# A nanobody against a folate pathway enzyme, residue by residue

Target sequence: MGSNLGNKRHFIESAISALRNEKKISVKRISSIIETIPIGNVHQPDFLNCIVECDTEMSSHELMQTLLNIEKKLGRERNEKWGPRTIDLDILFFDDEITDTDVLKIPHPEIMNRPFILQLMNELAPEFLHPKLNQTMEQLYGRN

Starting nanobody sequence: EVQLVESGGGLVQAGGSLRLSCVASGIDISYDPMAWYRQPPGNERDWVATIGLSATLYADSVKGRFTVSRDNAKNTLYLQMNSLEPEDTATYYCWDLLHDIWGQGTLVTVSS

Predicted structure:
């Protein structure tokens, strides 16, 4: 029996491997893997998070579907509203695209609400410009 | 040729210390997330630690006893192992997560 961090780390590493195996995806950078502990929570399990920078010829919708398929292969139950999740694969940015539909929101709406996202984006690409806010990751991270 | 080479393993008494090195050639590991794994005899590889630019994570079994560091000038990853226990006996491997490259391993034996 492994540690809780060991199990969660395995799922992140498996997701990275699945991305590498996609013919149309080239993994360029991987951020630090960090543990996030919700402030004020009692016995919530720690979460591991990282950000992956990729190049792809896919559209944003094709990438979304590819990520959903990878989640499915790694044990995420899409048929159950309350089923356990092993890994979430979200699109944070797709170049300078702005998309806001019922099924796909780019840039991801939670970027400004989750400090770890800005922390890791500042690590990977401090000069990357948020297409909606017209501020760099470094500038946005500095506001927090 | 791209490779990672571990060294520094050996036989040590329980309670002792060792420092492992993982030297990279053919790639620059300065900005990559890097990991240490170990494979006890007859068992599967177990995660030990992962280091990135801004964060380092440790398995519970080694937390407080093991420390990962890197020296970018030498393109080298280190694992400092203190307060060694017989259960730490394993072949230790380094891994570059971005490039998916593993070292050949270095054996650590901790005698009681």
């Amino acid at each position: 029996m492994g540690s809780n961090l060991g199990n969660k780390r395995h799922f992140i590493e498996s997701a990275i491997s699945a991305l590498r195996n996609e013919k149309k995806i080239s993994v360029k950078r991987i951020s630090s893997i960090i543990e996030t502990i919700p402030i004020g929570n009692v016995h919530q399990p720690d979460f591991l998070n990282c950000i992956v920078e990729c190049d792809t010829e896919m559209s944003s919708h094709e990438l979304m579907q590819t990520l959903l398929n990878i989640e499915k292969k790694l044990g995420r139950e899409r048929n159950e509203k309350w089923g356990p999740r092993t890994i979430d694969l979200d699109i944070l940015f797709f170049d300078d695209e702005i998309t806001d539909t019922d099924v796909l929101k780019i840039p991801h709406p939670e970027i400004m609400n989750r400090p770890f996202i800005l922390q890791l984006m500042n690590e990977l690409a401090p000069e990357f410009l948020h297409p909606k806010l017209n501020q760099t990751m470094e500038q946005l991270y500095g506001r927090n | 040729e791209v490779q990672l080479v571990e060294s520094g393993g050996g036989l040590v008494q329980a309670g002792g210390s060792l420092r492992l090195s993982c030297v990279a050639s053919g790639i620059d590991i300065s900005y990559d997330p890097m990991a240490w794994y170990r494979q006890p005899p007859g068992n599967e590889r177990d995660w030990v630690a992962t280091i990135g630019l801004s964060a380092t994570l440790y398995a519970d079994s080694v937390k407080g006893r093991f420390t990962v560091s890197r020296d970018n000038a030498k393109n080298t990853l280190y694992l400092q192992m203190n307060s060694l226990e017989p259960e730490d006996t394993a072949t230790y491997y380094c891994w570059d997560l971005l490039h998916d490259i593993w070292g050949q391993g270095t054996l650590v034996t901790v005698s009681s």

The target is 2-amino-4-hydroxy-6-hydroxymethyldihydropteridine pyrophosphokinase from Candidatus Cloacimonadota, or possibly one domain of it. The binder is a 112-residue nanobody (VHH). Numbering runs sequentially along each chain rather than following an antibody scheme.

The site combines a stretch of strand and loop, running from V27 through I33, with helices carrying the charged residues R9, E13, R20 and E123. At the start, the nanobody's CDR2 loop lies along target S32 and I33, CDR1 touches I30, and CDR3 reaches the strand, E13 and R20. The framework takes part too: binder Y37 hydrogen bonds to target R9 and E13, and binder W47 rests against L5 and R9.

Each step makes one edit to the parent sequence, meaning the best design so far. All structures, and all verdicts on whether binding rises, falls or holds, are computed rather than measured.

## CDR3 and CDR2 against the charged helices

Step 1 makes L97->R in CDR3, and predicted binding is much weaker. Binder L97 has a backbone hydrogen bond with target R20, whereas the arginine variant cannot be placed reliably on the target. Repulsion from R20 is a plausible cause, but there are no trustworthy new contacts to check.

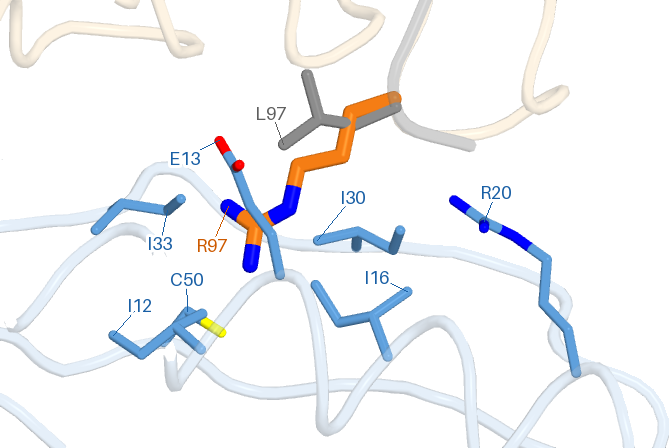
L97->R laid onto the parent's pose, with the old side chain in gray, the new one in orange and target residues, including E13, I16, R20 and I33, in blue. Each close-up shows one of several predicted models, with close polar atoms joined by dashes; only those that persist from model to model count as bonds in the text.

In step 2, T50->D in CDR2 is expected to enhance affinity. The threonine only grazes target R9, E13 and I33, while aspartate sits against R9 and forms a salt bridge with it. Nearby, binder S54 loses a hydrogen bond to target S32 but settles against E123, and binder L57 gains contact with target L48. Pairing the arginine with an opposite charge probably explains the gain. D50 joins the parent sequence.

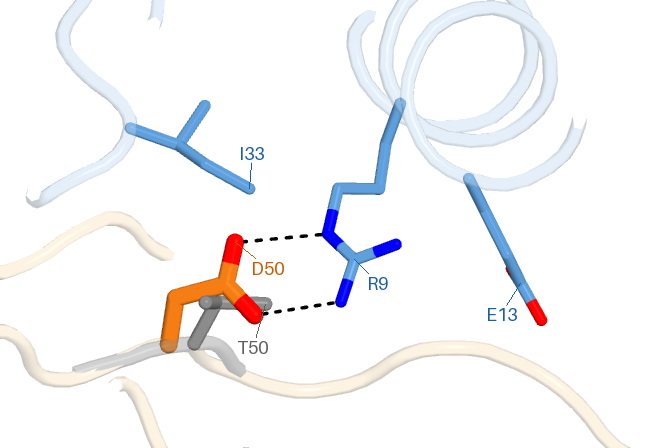
T50->D beside target R9, E13 and I33.

Step 3, S54->E, ranks lower than the parent sequence. This CDR2 serine hydrogen bonds to target E123 and also has backbone hydrogen bonds with S32 and E123. Glutamate keeps the link to S32 and still touches E123, but no longer bonds to it. A hydrogen bond donor has become a negative charge beside another negative charge, which likely accounts for the loss.

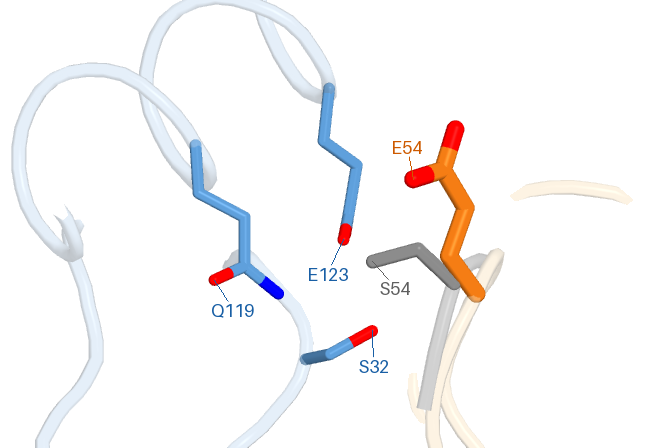
S54->E with target S32, Q119 and E123.

With L97->F in step 4, the modelled interface deteriorates. Phenylalanine preserves the backbone bond with target R20 and adds packing against R9, I16 and I33. These contacts alone do not explain the decline, so touching more of the target is no guarantee of a better design.

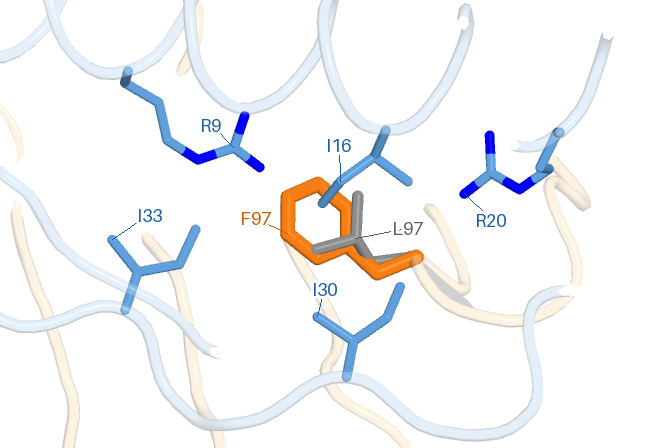
L97->F among target R9, I16, R20, I30 and I33.

## CDR2 along the target's S32 loop

A55->F, in step 5, is expected to reduce affinity sharply. Alanine has a backbone hydrogen bond with target S32. Phenylalanine gives that up while pressing against S32, I34 and Q119, and binder S54 and L57 lose their packing with target E123 and L48, respectively. The large ring seems to disturb how the surrounding CDR2 residues sit.

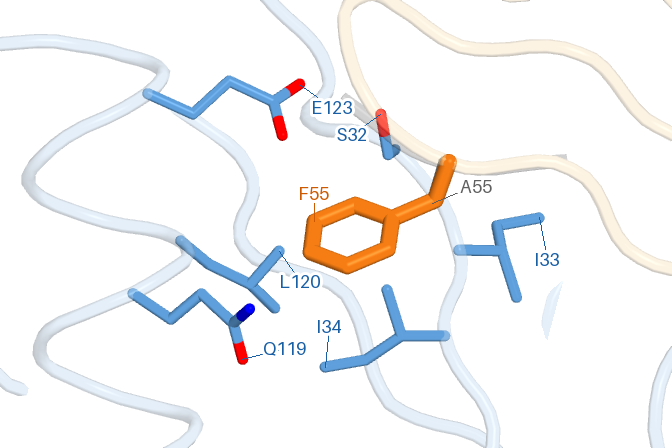
A55->F near target S32, I34, Q119 and E123.

Step 6 tries G52->M, which ranks far lower. Glycine only brushes target S32, yet methionine leaves the complex without a dependable structure. There may be no room for a side chain here, or CDR2 may need a backbone shape that glycine adopts easily.

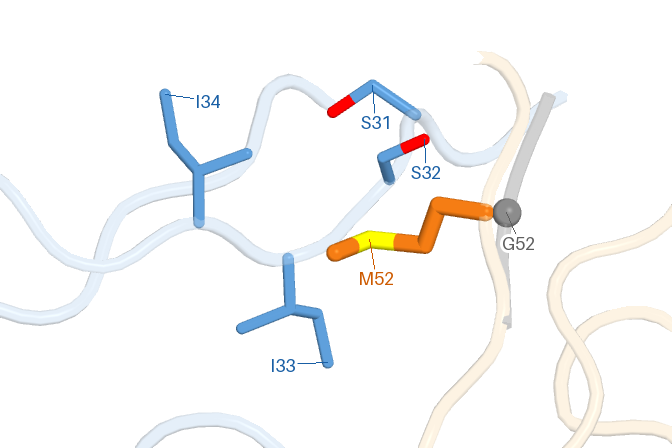
L57's neighbor in CDR2 is edited as G52->M, shown on the parent's pose with target S31, S32, I33 and I34.

Predicted binding is much weaker after L57->N in step 7. Leucine lies against the hydrophobic target residues I33 and L48. Asparagine trades that packing for a hydrogen bond to the backbone of I33, and binder Y37 loses its bond to target R9. The new polar contact apparently cannot repay the loss of nonpolar burial.

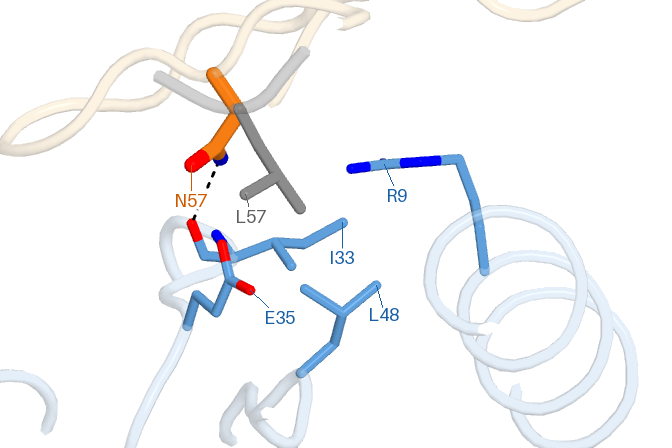
L57->N with target R9, I33, E35 and L48.

In step 8, S54->I makes the modelled interface deteriorate severely, and no reliable arrangement emerges. Isoleucine is bulkier than serine and has no hydroxyl to offer target E123. Together with the glutamate result, this suggests that the position suits a small hydrogen bond donor.

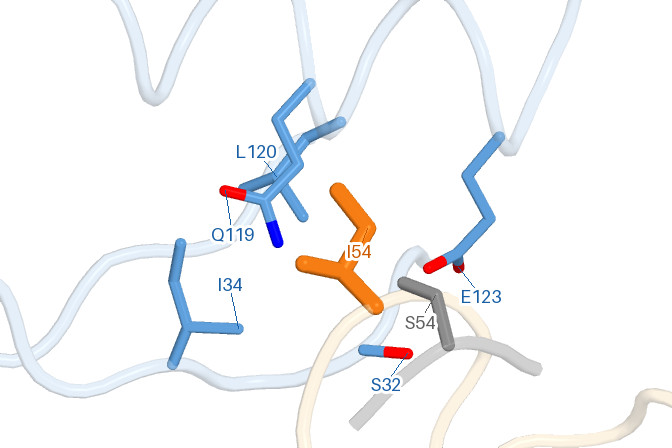
S54->I superimposed on the parent's pose near target S32, Q119 and E123.

## Around target R9

Step 9 makes D50->E, and predicted binding is weaker. Glutamate retains the salt bridge and packing with target R9, and also reaches I33. However, binder Y37 loses its hydrogen bond to R9, binder S54 its packing with E123, and binder A55 its backbone bond with S32. The charge is unchanged, so the extra length probably shifts neighboring contacts.

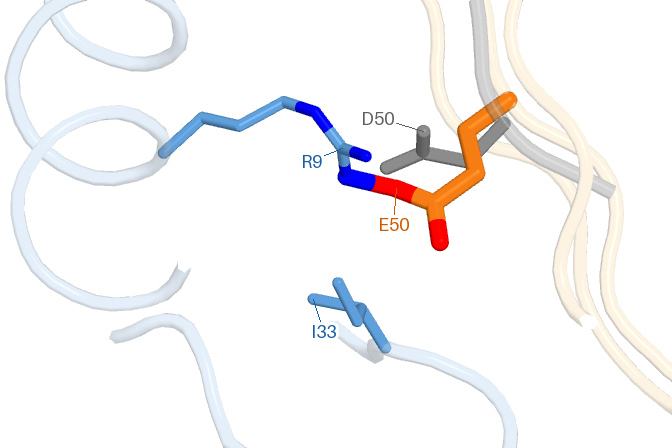
D50->E beside target R9 and I33.

With L97->Y in step 10, the modelled interface improves. Tyrosine keeps leucine's backbone bond with target R20, rests against I33 and hydrogen bonds to R9. Meanwhile, binder Y37 gives up its own bond to R9, and binder L57 moves from target L48 to I34. Since phenylalanine ranks lower on the same parent, the hydroxyl is the likely advantage: it gives the ring a polar tip suited to an arginine neighbor. The parent sequence now carries D50 and Y97.

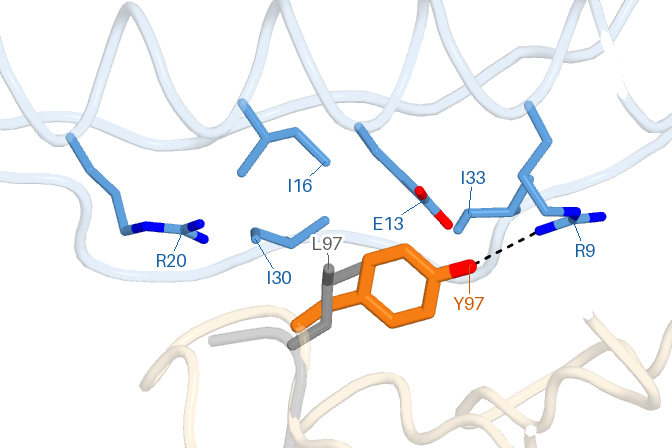
L97->Y among target R9, E13, R20 and I33.

Step 11, D50->T, ranks far lower. Restoring the original threonine removes the salt bridge to target R9, and the nanobody finds no convincing placement. Y97 therefore appears unable to stand in for D50, and its benefit may depend on the aspartate.

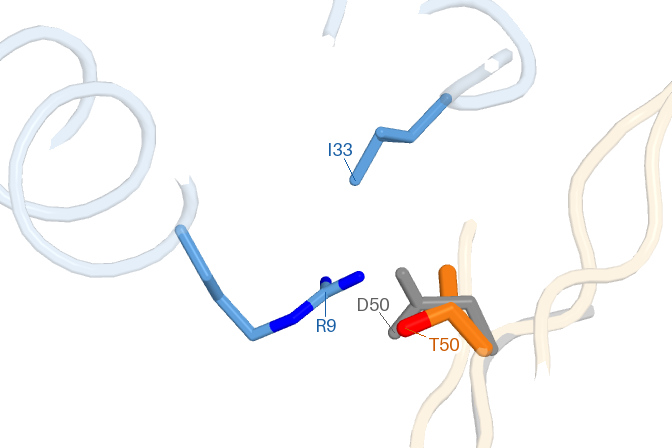
D50->T laid onto the parent's pose, with target R9 and I33.

D50->N, in step 12, is expected to reduce affinity greatly. Asparagine has nearly the shape of aspartate but no charge, and it offers target R9 a hydrogen bond in place of the salt bridge. This close comparison points to the charge itself as important.

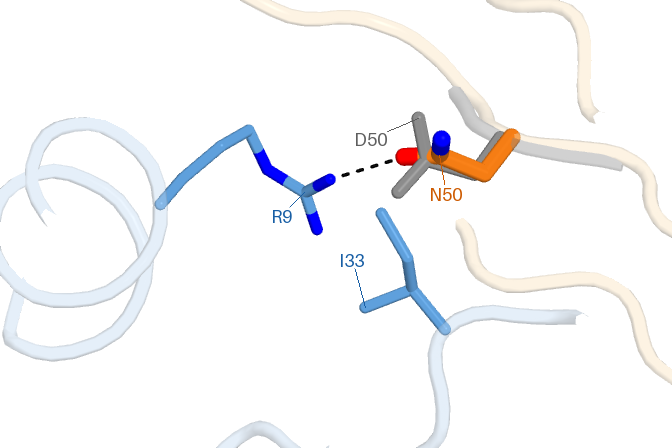
D50->N next to target R9 and I33.

## CDR1 and CDR2 across the site

In step 13, P33->F in CDR1 leaves predicted binding far weaker. Binder P33 sits against target I30, while the phenylalanine variant yields no trustworthy complex. The ring may be too large for the space, or the loop may rely on proline's rigidity.

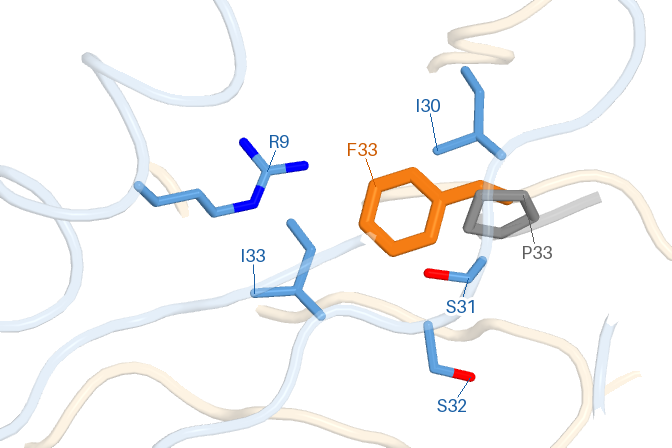
Binder edit P33->F with target R9, I30, S31, S32 and I33.

The modelled interface deteriorates markedly with L53->F in step 14. Like leucine, phenylalanine at this CDR2 position has a backbone bond with target S32 and lies against E123. Neighboring binder S54, though, loses its backbone bond with E123. The ring may nudge the loop, but so small a contact change does not fully explain so large a drop.

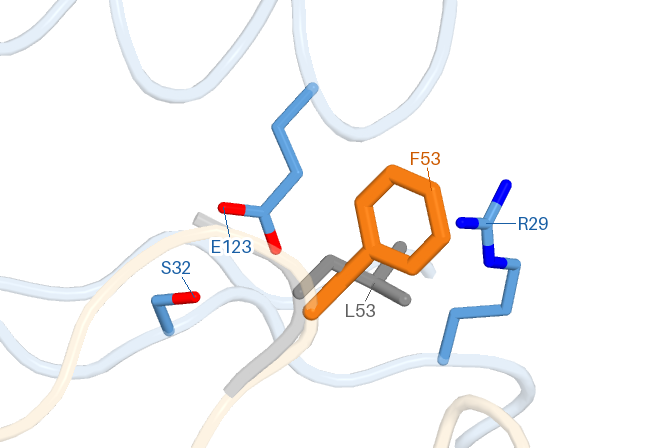
L53->F near target R29, S32 and E123.

Step 15 makes D50->S, which ranks far below the parent sequence. The salt bridge to target R9 again becomes a hydrogen bond. Binder S54 gains a bond to target S32, and binder Y97 now bonds to and touches target E13, but these additions do not appear to make up for the missing charge.

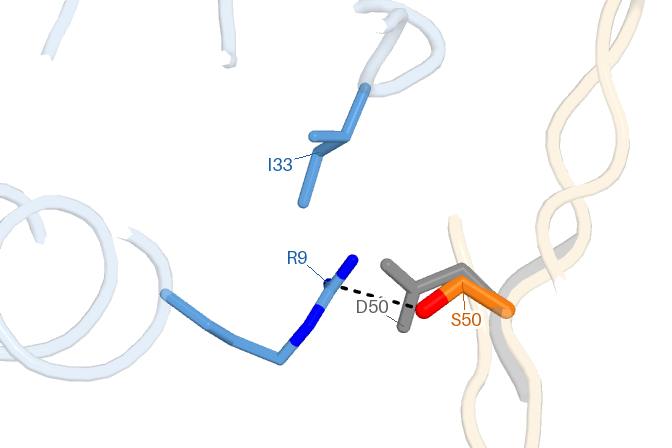
D50->S beside target R9 and I33.

## The whole interface

The best design is T50->D + L97->Y, from step 10. It ranks far higher than the starting nanobody, and its interface is predicted with moderate confidence.

Final nanobody sequence: EVQLVESGGGLVQAGGSLRLSCVASGIDISYDPMAWYRQPPGNERDWVADIGLSATLYADSVKGRFTVSRDNAKNTLYLQMNSLEPEDTATYYCWDYLHDIWGQGTLVTVSS

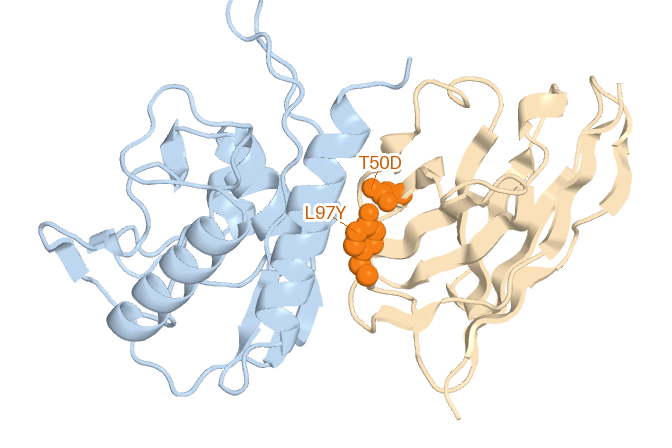
The final complex, with the target in pale blue, the binder in pale orange and the side chains changed by T50->D + L97->Y as orange spheres.

The predictions favor a binder that gives target R9 well-fitted polar partners. At binder position 50, that means the short, negatively charged aspartate: glutamate does worse, and the neutral replacements tried do much worse. At position 97, they favor tyrosine, which combines packing on target I33 with a hydrogen bond to R9, over leucine, phenylalanine or arginine.

They also favor a CDR2 that fits closely along the target's S32 loop, with small residues at 52 and 55, leucine at 53, serine at 54 to bond with target E123, and a hydrophobic leucine at 57. In CDR1, compact P33 covers target I30. Binder Y37, W47, W95, L98 and D100 complete the modelled interface, though no step tests them.

The edits to avoid, by these predictions, add bulk at binder positions 33 or 52 through 55, put like charges near target R20 or E123, or trade the hydrophobic packing at 57 for a polar contact.